# A minibinder against a TusA family sulfurtransferase

## Sequences and site

Target, a sulfurtransferase TusA family protein from Pseudomonadota: MATGRYDRSIAMKQQFTTWWDWLLSKDVISISRELHCVELPDGEVVRVTHTVDCMDTACPRPQMAVMNMMESMEKGDVLELITDNPSAIETVPALVLVLYSEHLATIHTDDGWSIYIRKGE

Starting binder, 89 residues: GEEFEEELEELFPKEDRKIVRKLYKRFKKRMKKRKKIFEKLMEDVDDEEDKEEAHEEFARYMSKKFEDFIEKARELVEERRRKRKKKKQ

Backbone model:
Amino acid sequence: MATGRYDRSIAMKQQFTTWWDWLLSKDVISISRELHCVELPDGEVVRVTHTVDCMDTACPRPQMAVMNMMESMEKGDVLELITDNPSAIETVPALVLVLYSEHLATIHTDDGWSIYIRKGE
Amino acid sequence: GEEFEEELEELFPKEDRKIVRKLYKRFKKRMKKRKKIFEKLMEDVDDEEDKEEAHEEFARYMSKKFEDFIEKARELVEERRRKRKKKKQ
């Protein structure tokens, strides 16, 4: 009976469409896996493994980007969050603690801030 | 509430349901903390369309975490069954 196979095919298309729509909703946030080193204010040099550019985004998008990116990171990976949203400066460190991770530094830049986060357990 | 927890447990063999229940209780507690932070963030969002979009994104995030929980719980249950079979030999 072809009906059962058709029903499963429809369910898979619906799941794919949902993921596709979610991916497109993220197109205002730029993600990079290009590795680079950054010297933190305390002199520690860290290797950034994930960069999320959240310039020109409003609360809560920078914070949600952190939550979502942390799901794809491994212990020890370092996230660089780029933002011009002052609310993120206040809230991301607290969020990071709830995610069992470490806020390394927040660095003021010409256009905003860069926030550095190390993935914990 | 309790009906959902009973349906969740039925995904697992009876001998493993007690540990799954404990895992789920911890999972709920951890997700509740994340929900509290999200709710605080929403206090600063003025636009109603932005609020709706943020709630939908957070709901998708929570659904993904639940799927991850189920996958990890199944892996733990499978490992427990393998160890039990070794001890009975």
């Amino acid at each position: 009976m072809a009906t059962g196979r058709y029903d499963r095919s429809i369910a898979m298309k619906q799941q794919f469409t949902t993921w596709w729509d979610w991916l497109l909703s993220k197109d205002v946030i730029s993600i990079s896996r290009e590795l680079h080193c950054v010297e933190l204010p305390d002199g520690e040099v860290v290797r950034v493994t994930h960069t999320v550019d959240c310039m020109d985004t409003a609360c809560p998008r920078p914070q949600m980007a952190v939550m979502n990116m942390m799901e794809s990171m491994e212990k020890g990976d370092v996230l660089e969050l780029i933002t011009d949203n002052p609310s993120a400066i206040e809230t991301v460190p607290a969020l990071v603690l709830v995610l069992y991770s470490e806020h390394l530094a927040t660095i003021h830049t010409d256009d905003g801030w860069s926030i550095y986060i190390r993935k914990g357990e | 509430g309790e009906e959902f927890e009973e349906e969740l447990e039925e995904l697992f063999p009876k001998e493993d349901r007690k540990i799954v229940r404990k895992l789920y209780k911890r999972f709920k507690k951890r997700m509740k903390k994340r929900k509290k932070i999200f709710e605080k963030l929403m206090e600063d969002v003025d636009d109603e369309e932005d609020k709706e979009e943020a709630h939908e994104e957070f709901a998708r995030y929570m659904s993904k975490k639940f799927e991850d929980f189920i996958e990890k719980a199944r892996e733990l249950v499978e490992e427990r069954r393998r160890k039990r079979k070794k001890k009975k030999q």

Binder helices 2 and 3 cover a largely nonpolar target patch that includes Pro60, Met64, Met67, Leu95, Val98 and Leu99. The target's Arg61 and Glu71 offer charges at its rim. All structures and binding effects here are computed estimates that await experimental confirmation.

Each trial mutates the best binder so far, called the parent, and is compared with it.

## The central patch and its rim

Trial 1. With Leu41→Tyr and Arg60→Tyr, interaction with the target is predicted to be disfavoured. The parent's Leu41 nestles among target Cys59, Pro60, Gln63 and Thr91, while its Arg60 has no steady partner. The variant cannot be placed reliably. A ring may crowd position 41, but neither mutation is tested alone.

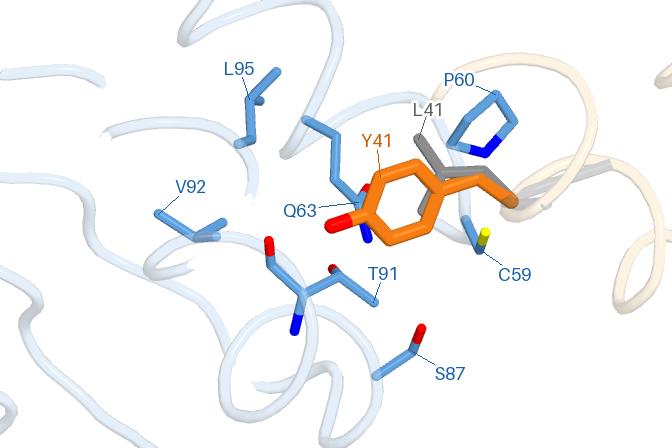
Leu41→Tyr laid onto the parent's pose near target Pro60, Gln63 and Thr91, with the old side chain gray, the new one orange and target residues blue. Dashes in these pictures mark polar contacts in a single prediction; the discussion ignores those that don't recur across predictions.

Trial 2. Given Tyr61→Phe, predicted binding drops. Binder Tyr61 lies against target Met67 and Glu71, and without its hydroxyl the binding mode becomes uncertain. A polar tip may suit this boundary between sulfur-containing and acidic side chains.

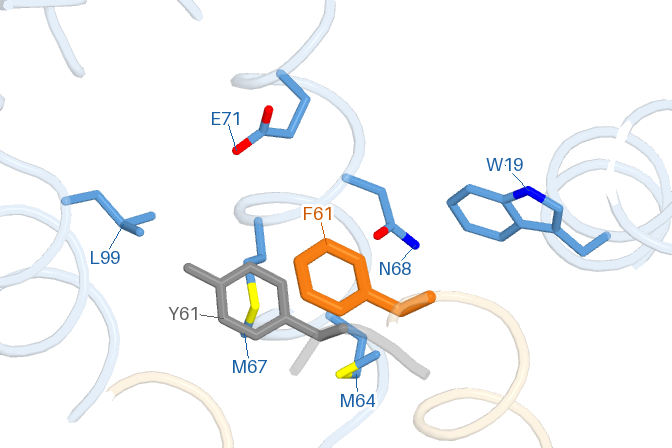
Tyr61→Phe near target Met67, Asn68 and Glu71.

Trial 3. Relative to the parent, Phe58→Tyr makes a poorer binder in the model. Phe58 rests on target Met64 and Met67, and the variant has no dependable placement. The added hydroxyl probably sits badly among nonpolar methionines.

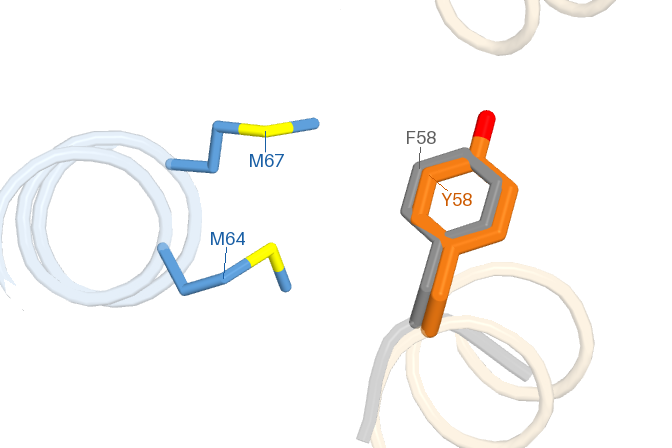
Phe58→Tyr laid onto the parent's pose beside target Met64 and Met67.

Trial 4 examines Glu57→Val, Lys65→Tyr and Asp68→Glu, which together diminish computed binding. In the parent, Glu57 touches target Met64, Lys65 forms a salt bridge with target Glu71, and Asp68 sits near that same acid. The variant's pose is unresolved. Removing the positive partner while keeping a negative neighbour could contribute.

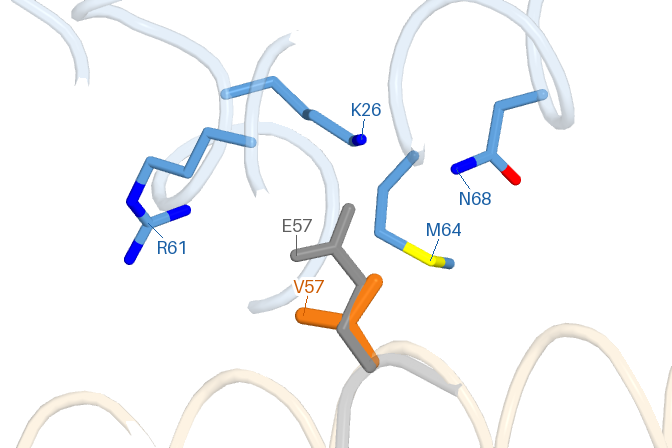
Glu57→Val laid onto the parent's pose near target Arg61, Met64 and Asn68.

Trial 5. Should the binder carry Glu53→Arg and Lys65→Leu, its affinity is expected to fall. The original residues pair with target Arg61 and Glu71, respectively. Neither replacement can form the same salt bridge, a plausible reason why no clear pose emerges.

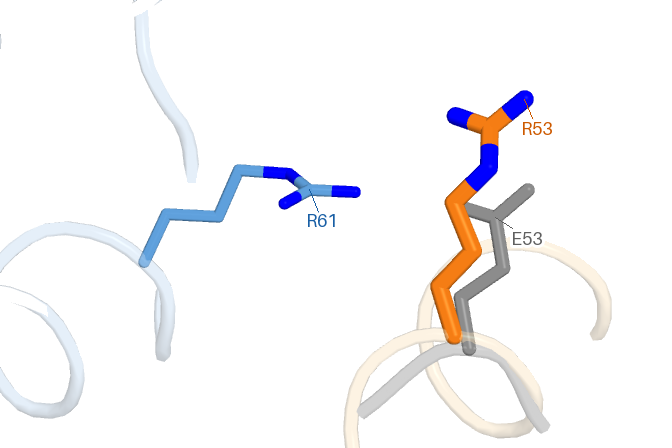
Glu53→Arg laid onto the parent's pose beside target Arg61.

Trial 6. The prediction for Ala54→Tyr is strongly affinity-enhancing. Alanine reaches only target Pro60, whereas tyrosine also meets Arg61 and Met64. The ring probably fills vacant space, outweighing the loss of binder Glu53's salt bridge to target Arg61. This variant becomes the parent.

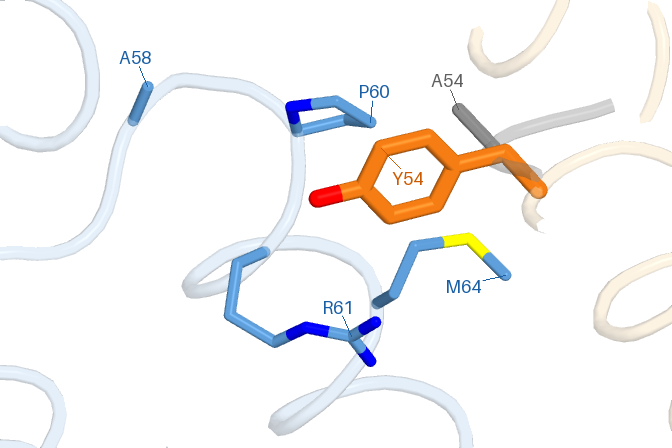
Ala54→Tyr among target Pro60, Arg61 and Met64.

## The flanks near target Tyr100 and Lys13

Trial 7. Under Arg30→Leu, the modelled interaction is heavily disfavoured. Binder Arg30 lies against target Tyr100 in a loop, and the leucine variant yields no trustworthy pose. Arginine's reach and flat, charged end may suit an exposed aromatic ring.

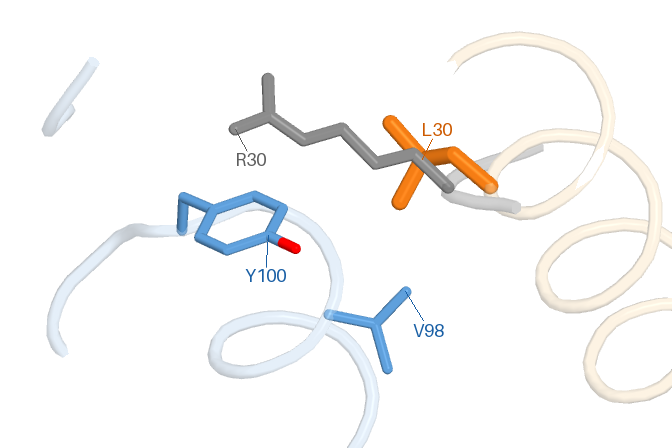
Arg30→Leu laid onto the parent's pose near target Val98 and Tyr100.

Trial 8. Given Lys35→Arg, Glu67→Ala and Glu71→Asp, predicted binding rises. None of the old residues has a steady contact, nor does Arg35. Ala67 now touches target Lys13, and Asp71 forms a salt bridge with it. Binder Lys64 also engages target Phe16 and Glu71. The smaller side chains may let helix 3 settle closer, though the credit cannot be divided. All three mutations carry forward.

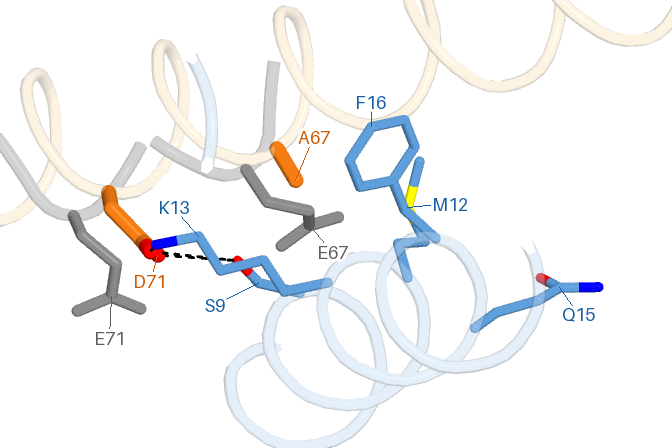
Glu67→Ala and Glu71→Asp near target Ser9, Met12 and Lys13.

Trial 9. Relative to the parent, Arg34→Ile with Phe38→Val gives a poorer predicted binder. Position 34 still meets target Val98 and Leu99, while position 38 keeps Met64 and adds Met67. The contacts do not explain the decline, although both replacements are smaller and β-branched, a shape less suited to helices.

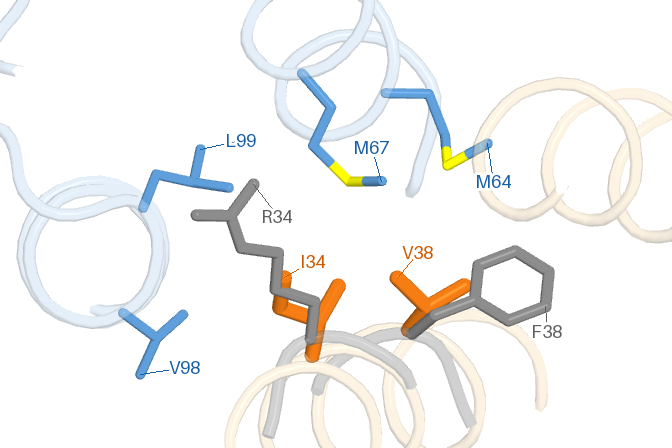
Arg34→Ile and Phe38→Val near target Met64, Met67, Val98 and Leu99.

## The target's N-terminal region and the Pro60 loop

Trial 10 examines Glu7→Ile and Arg60→His, which together enhance computed binding. Ile7 reaches target Arg8, where glutamate had no steady contact. His60 keeps the contact that Arg60 now makes with target Trp19 and adds Phe16, plausibly because a compact ring suits these aromatics. Binder Phe66 also gains target Met12. Both mutations join the parent.

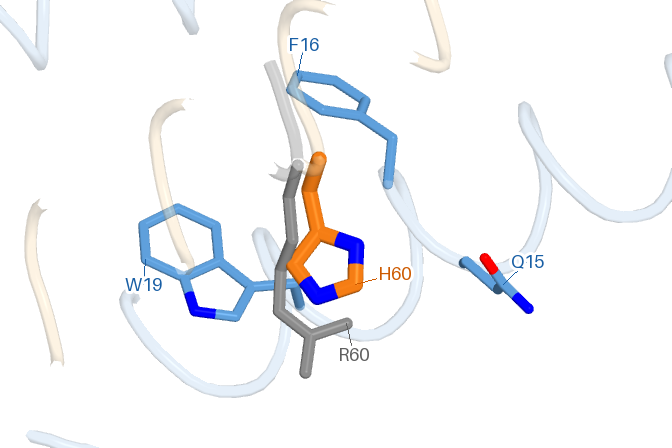
Arg60→His beside target Phe16 and Trp19.

Trial 11. Should the binder carry Leu41→Ala, Ser63→Ala and Ala67→Gln, its affinity is expected to fall sharply. Position 41 loses target Thr91, position 63 only grazes Met12, and position 67 keeps Lys13 but loses Ser9 and Met12. Binder Tyr54 also leaves target Met64. Despite new contacts elsewhere, packing appears looser in both regions.

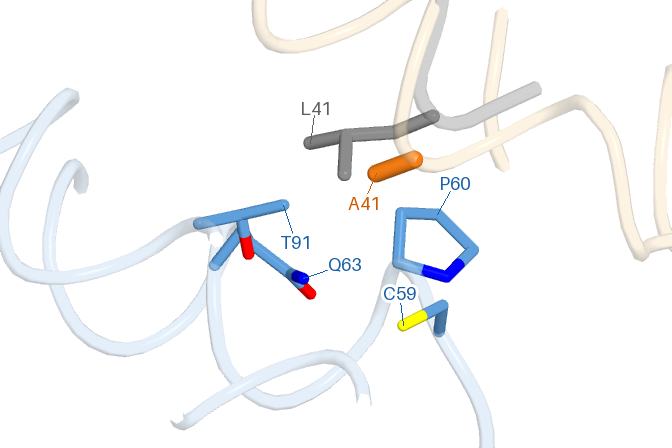
Leu41→Ala near target Pro60, Gln63 and Thr91.

Trial 12. Val45→Met with Glu57→Asn is computed to be strongly affinity-reducing. The parent's Val45 touches target Pro60. Its Glu57 lies against target Trp19 and Met64, pairs with Arg61 and hydrogen-bonds to Asn68. The variant adopts a different pose in which neither new residue holds a contact. Shorter, neutral asparagine may be unable to sustain that network.

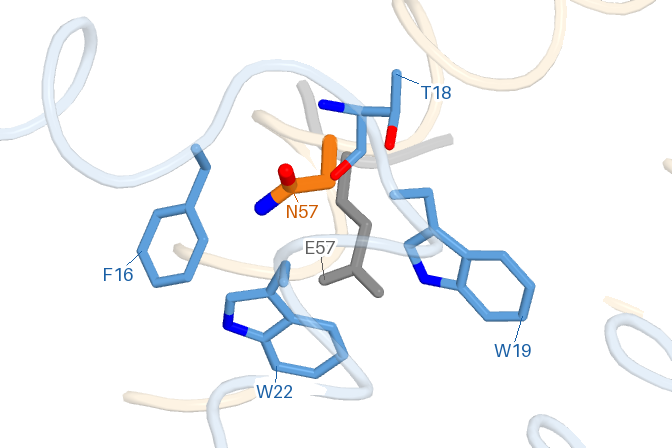
Glu57→Asn, with the parent laid onto the new pose, near target Phe16, Trp19 and Trp22.

Trial 13. Under Glu3→Trp, Tyr54→Trp and Glu57→Trp, the predicted interaction is strongly disfavoured. Position 3 trades a glancing contact with target Met12 for one with Arg5. Trp54 adds target Leu23, and Trp57 adds Phe16 and Met67 but gives up the salt bridge and hydrogen bond. Binder Leu41 loses target Thr91, and binder Phe58 loses Met64. The bulky rings may disturb the existing fit.

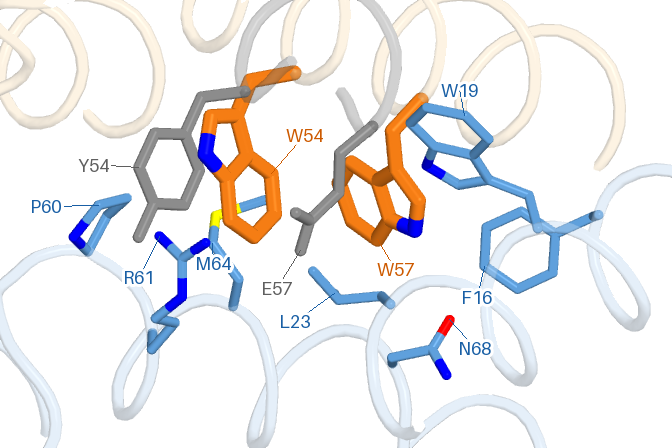
Glu57→Trp and Tyr54→Trp near target Trp19, Leu23, Arg61 and Met64.

Trial 14. Given Ala67→Ser, modelled binding drops. Alanine fits against target Ser9, Met12 and Lys13. Serine keeps Lys13 and hydrogen-bonds to the Ser9 backbone, but it loses Met12, and binder Asp71 loses its own bond to Ser9. A plain methyl group seems to suit this niche better.

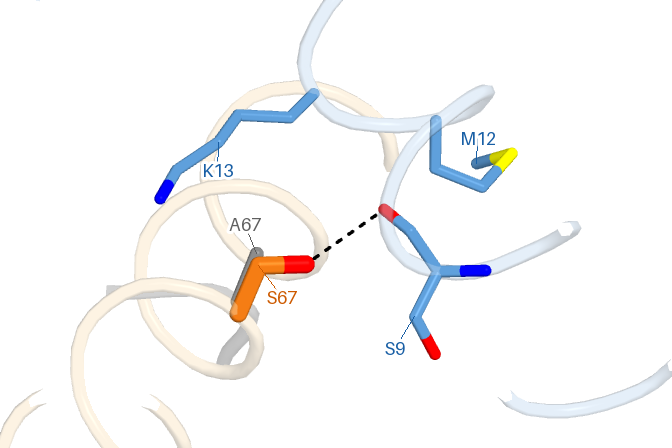
Ala67→Ser among target Ser9, Met12 and Lys13.

Trial 15. Relative to the parent, Leu11→Val, Asp44→Asn and Phe66→Tyr make a much poorer predicted binder. Val11 newly brushes target Arg5, and Asn44 firms up a faint contact with Cys59. However, binder positions 66 and 63 both lose target Met12, and Ile7 loses Arg8. This flank appears to loosen, perhaps partly because of the new hydroxyl.

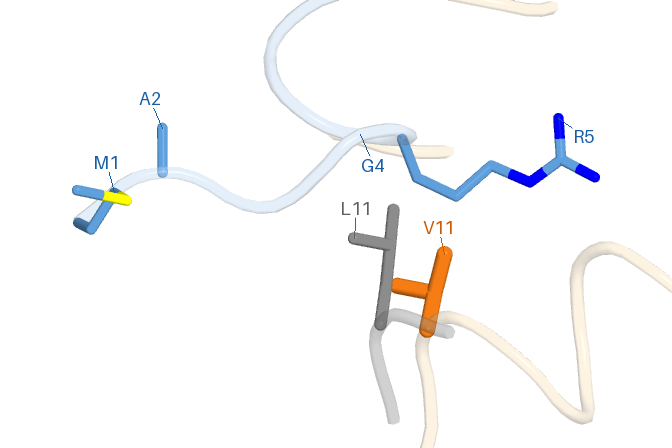
Leu11→Val near target Met1, Ala2, Gly4 and Arg5.

## Aromatic and charged edges

Trial 16 examines Glu10→Asp and Glu53→Phe, which leave computed binding essentially unaffected. Asp10 keeps the salt bridge to target Arg8 and adds one to Arg5. Position 53 exchanges a salt bridge with target Lys26 for nonpolar contact with Trp19, Trp22 and Leu23. Gains and losses may cancel, and the parent is retained.

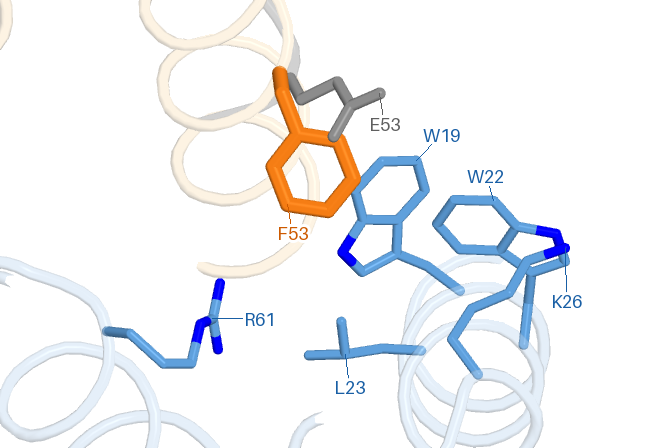
Glu53→Phe near target Trp19, Trp22, Leu23 and Lys26.

Trial 17. Should the binder carry Tyr61→Phe, Phe66→Val and Ala67→Pro, its affinity is expected to fall steeply. The parent's Tyr61 meets target Met67 and Glu71, and its Phe66 and Ala67 both meet Met12. No reliable pose remains. Phe61 is already unfavourable alone in an earlier parent, and proline probably disrupts helix 3.

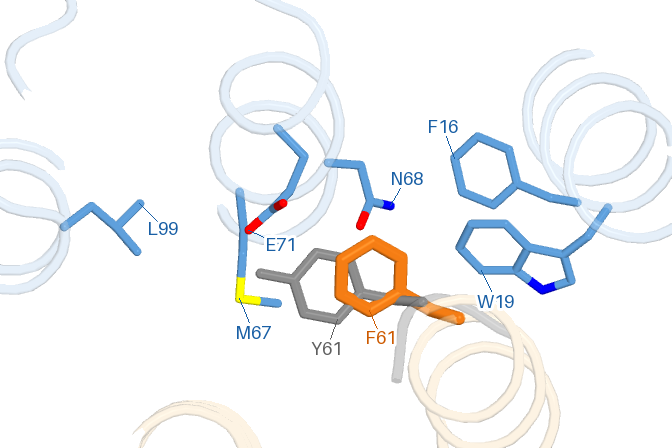
Tyr61→Phe near target Met67, Asn68 and Glu71.

Trial 18. Arg30→Ile with Lys65→Val is predicted to be strongly affinity-reducing. Ile30 still touches target Tyr100, but Val65 loses the salt bridge to target Glu71 and scarcely reaches it. Binder Ile7, Tyr54 and Glu57 also shed contacts, though Arg34 gains a hydrogen bond to the target's Val98 backbone. Either lost positive charge could matter.

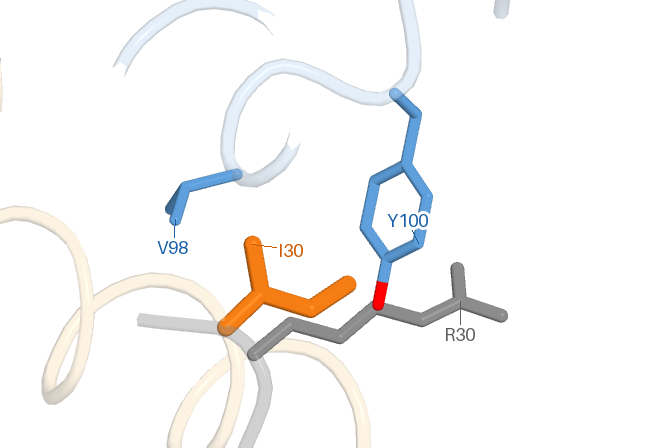
Arg30→Ile near target Val98 and Tyr100.

## The resulting interface

The best design comes from trial 10 and carries Glu7→Ile, Lys35→Arg, Ala54→Tyr, Arg60→His, Glu67→Ala and Glu71→Asp. It is predicted to bind far better than the start, with a confidently modelled interface.

Final binder: GEEFEEILEELFPKEDRKIVRKLYKRFKKRMKKRRKIFEKLMEDVDDEEDKEEYHEEFAHYMSKKFADFIDKARELVEERRRKRKKKKQ

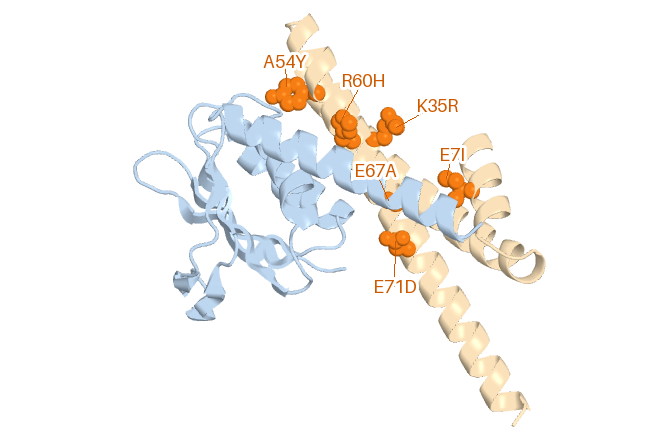
The whole final complex, with the target pale blue, the binder pale orange and side chains that differ from the start as orange spheres.

## What the target wants

At the centre, the predictions favour binder Tyr54 across target Pro60, Arg61 and Met64, Phe58 against the methionines, and Tyr61 with its hydroxyl. On the flanks they favour Arg30 beside target Tyr100 and small, nonpolar Ala67 beside target Met12. Single mutations support each of these choices.

Combined mutations give less direct support to binder Leu41 near target Thr91, His60 at Phe16 and Trp19, and Phe66 at Met12. They also favour complementary charges: binder Glu57 for target Arg61, binder Lys65 for target Glu71, and binder Asp71 for target Lys13. Binder positions 10 and 53 appear more tolerant.

The predictions argue against hydroxyls at binder positions 58 and 67, aliphatic replacements for Arg30 or Lys65, paired tryptophans at 54 and 57, and proline within helix 3. Extra contacts are a poor guide when they come at the cost of established packing or salt bridges.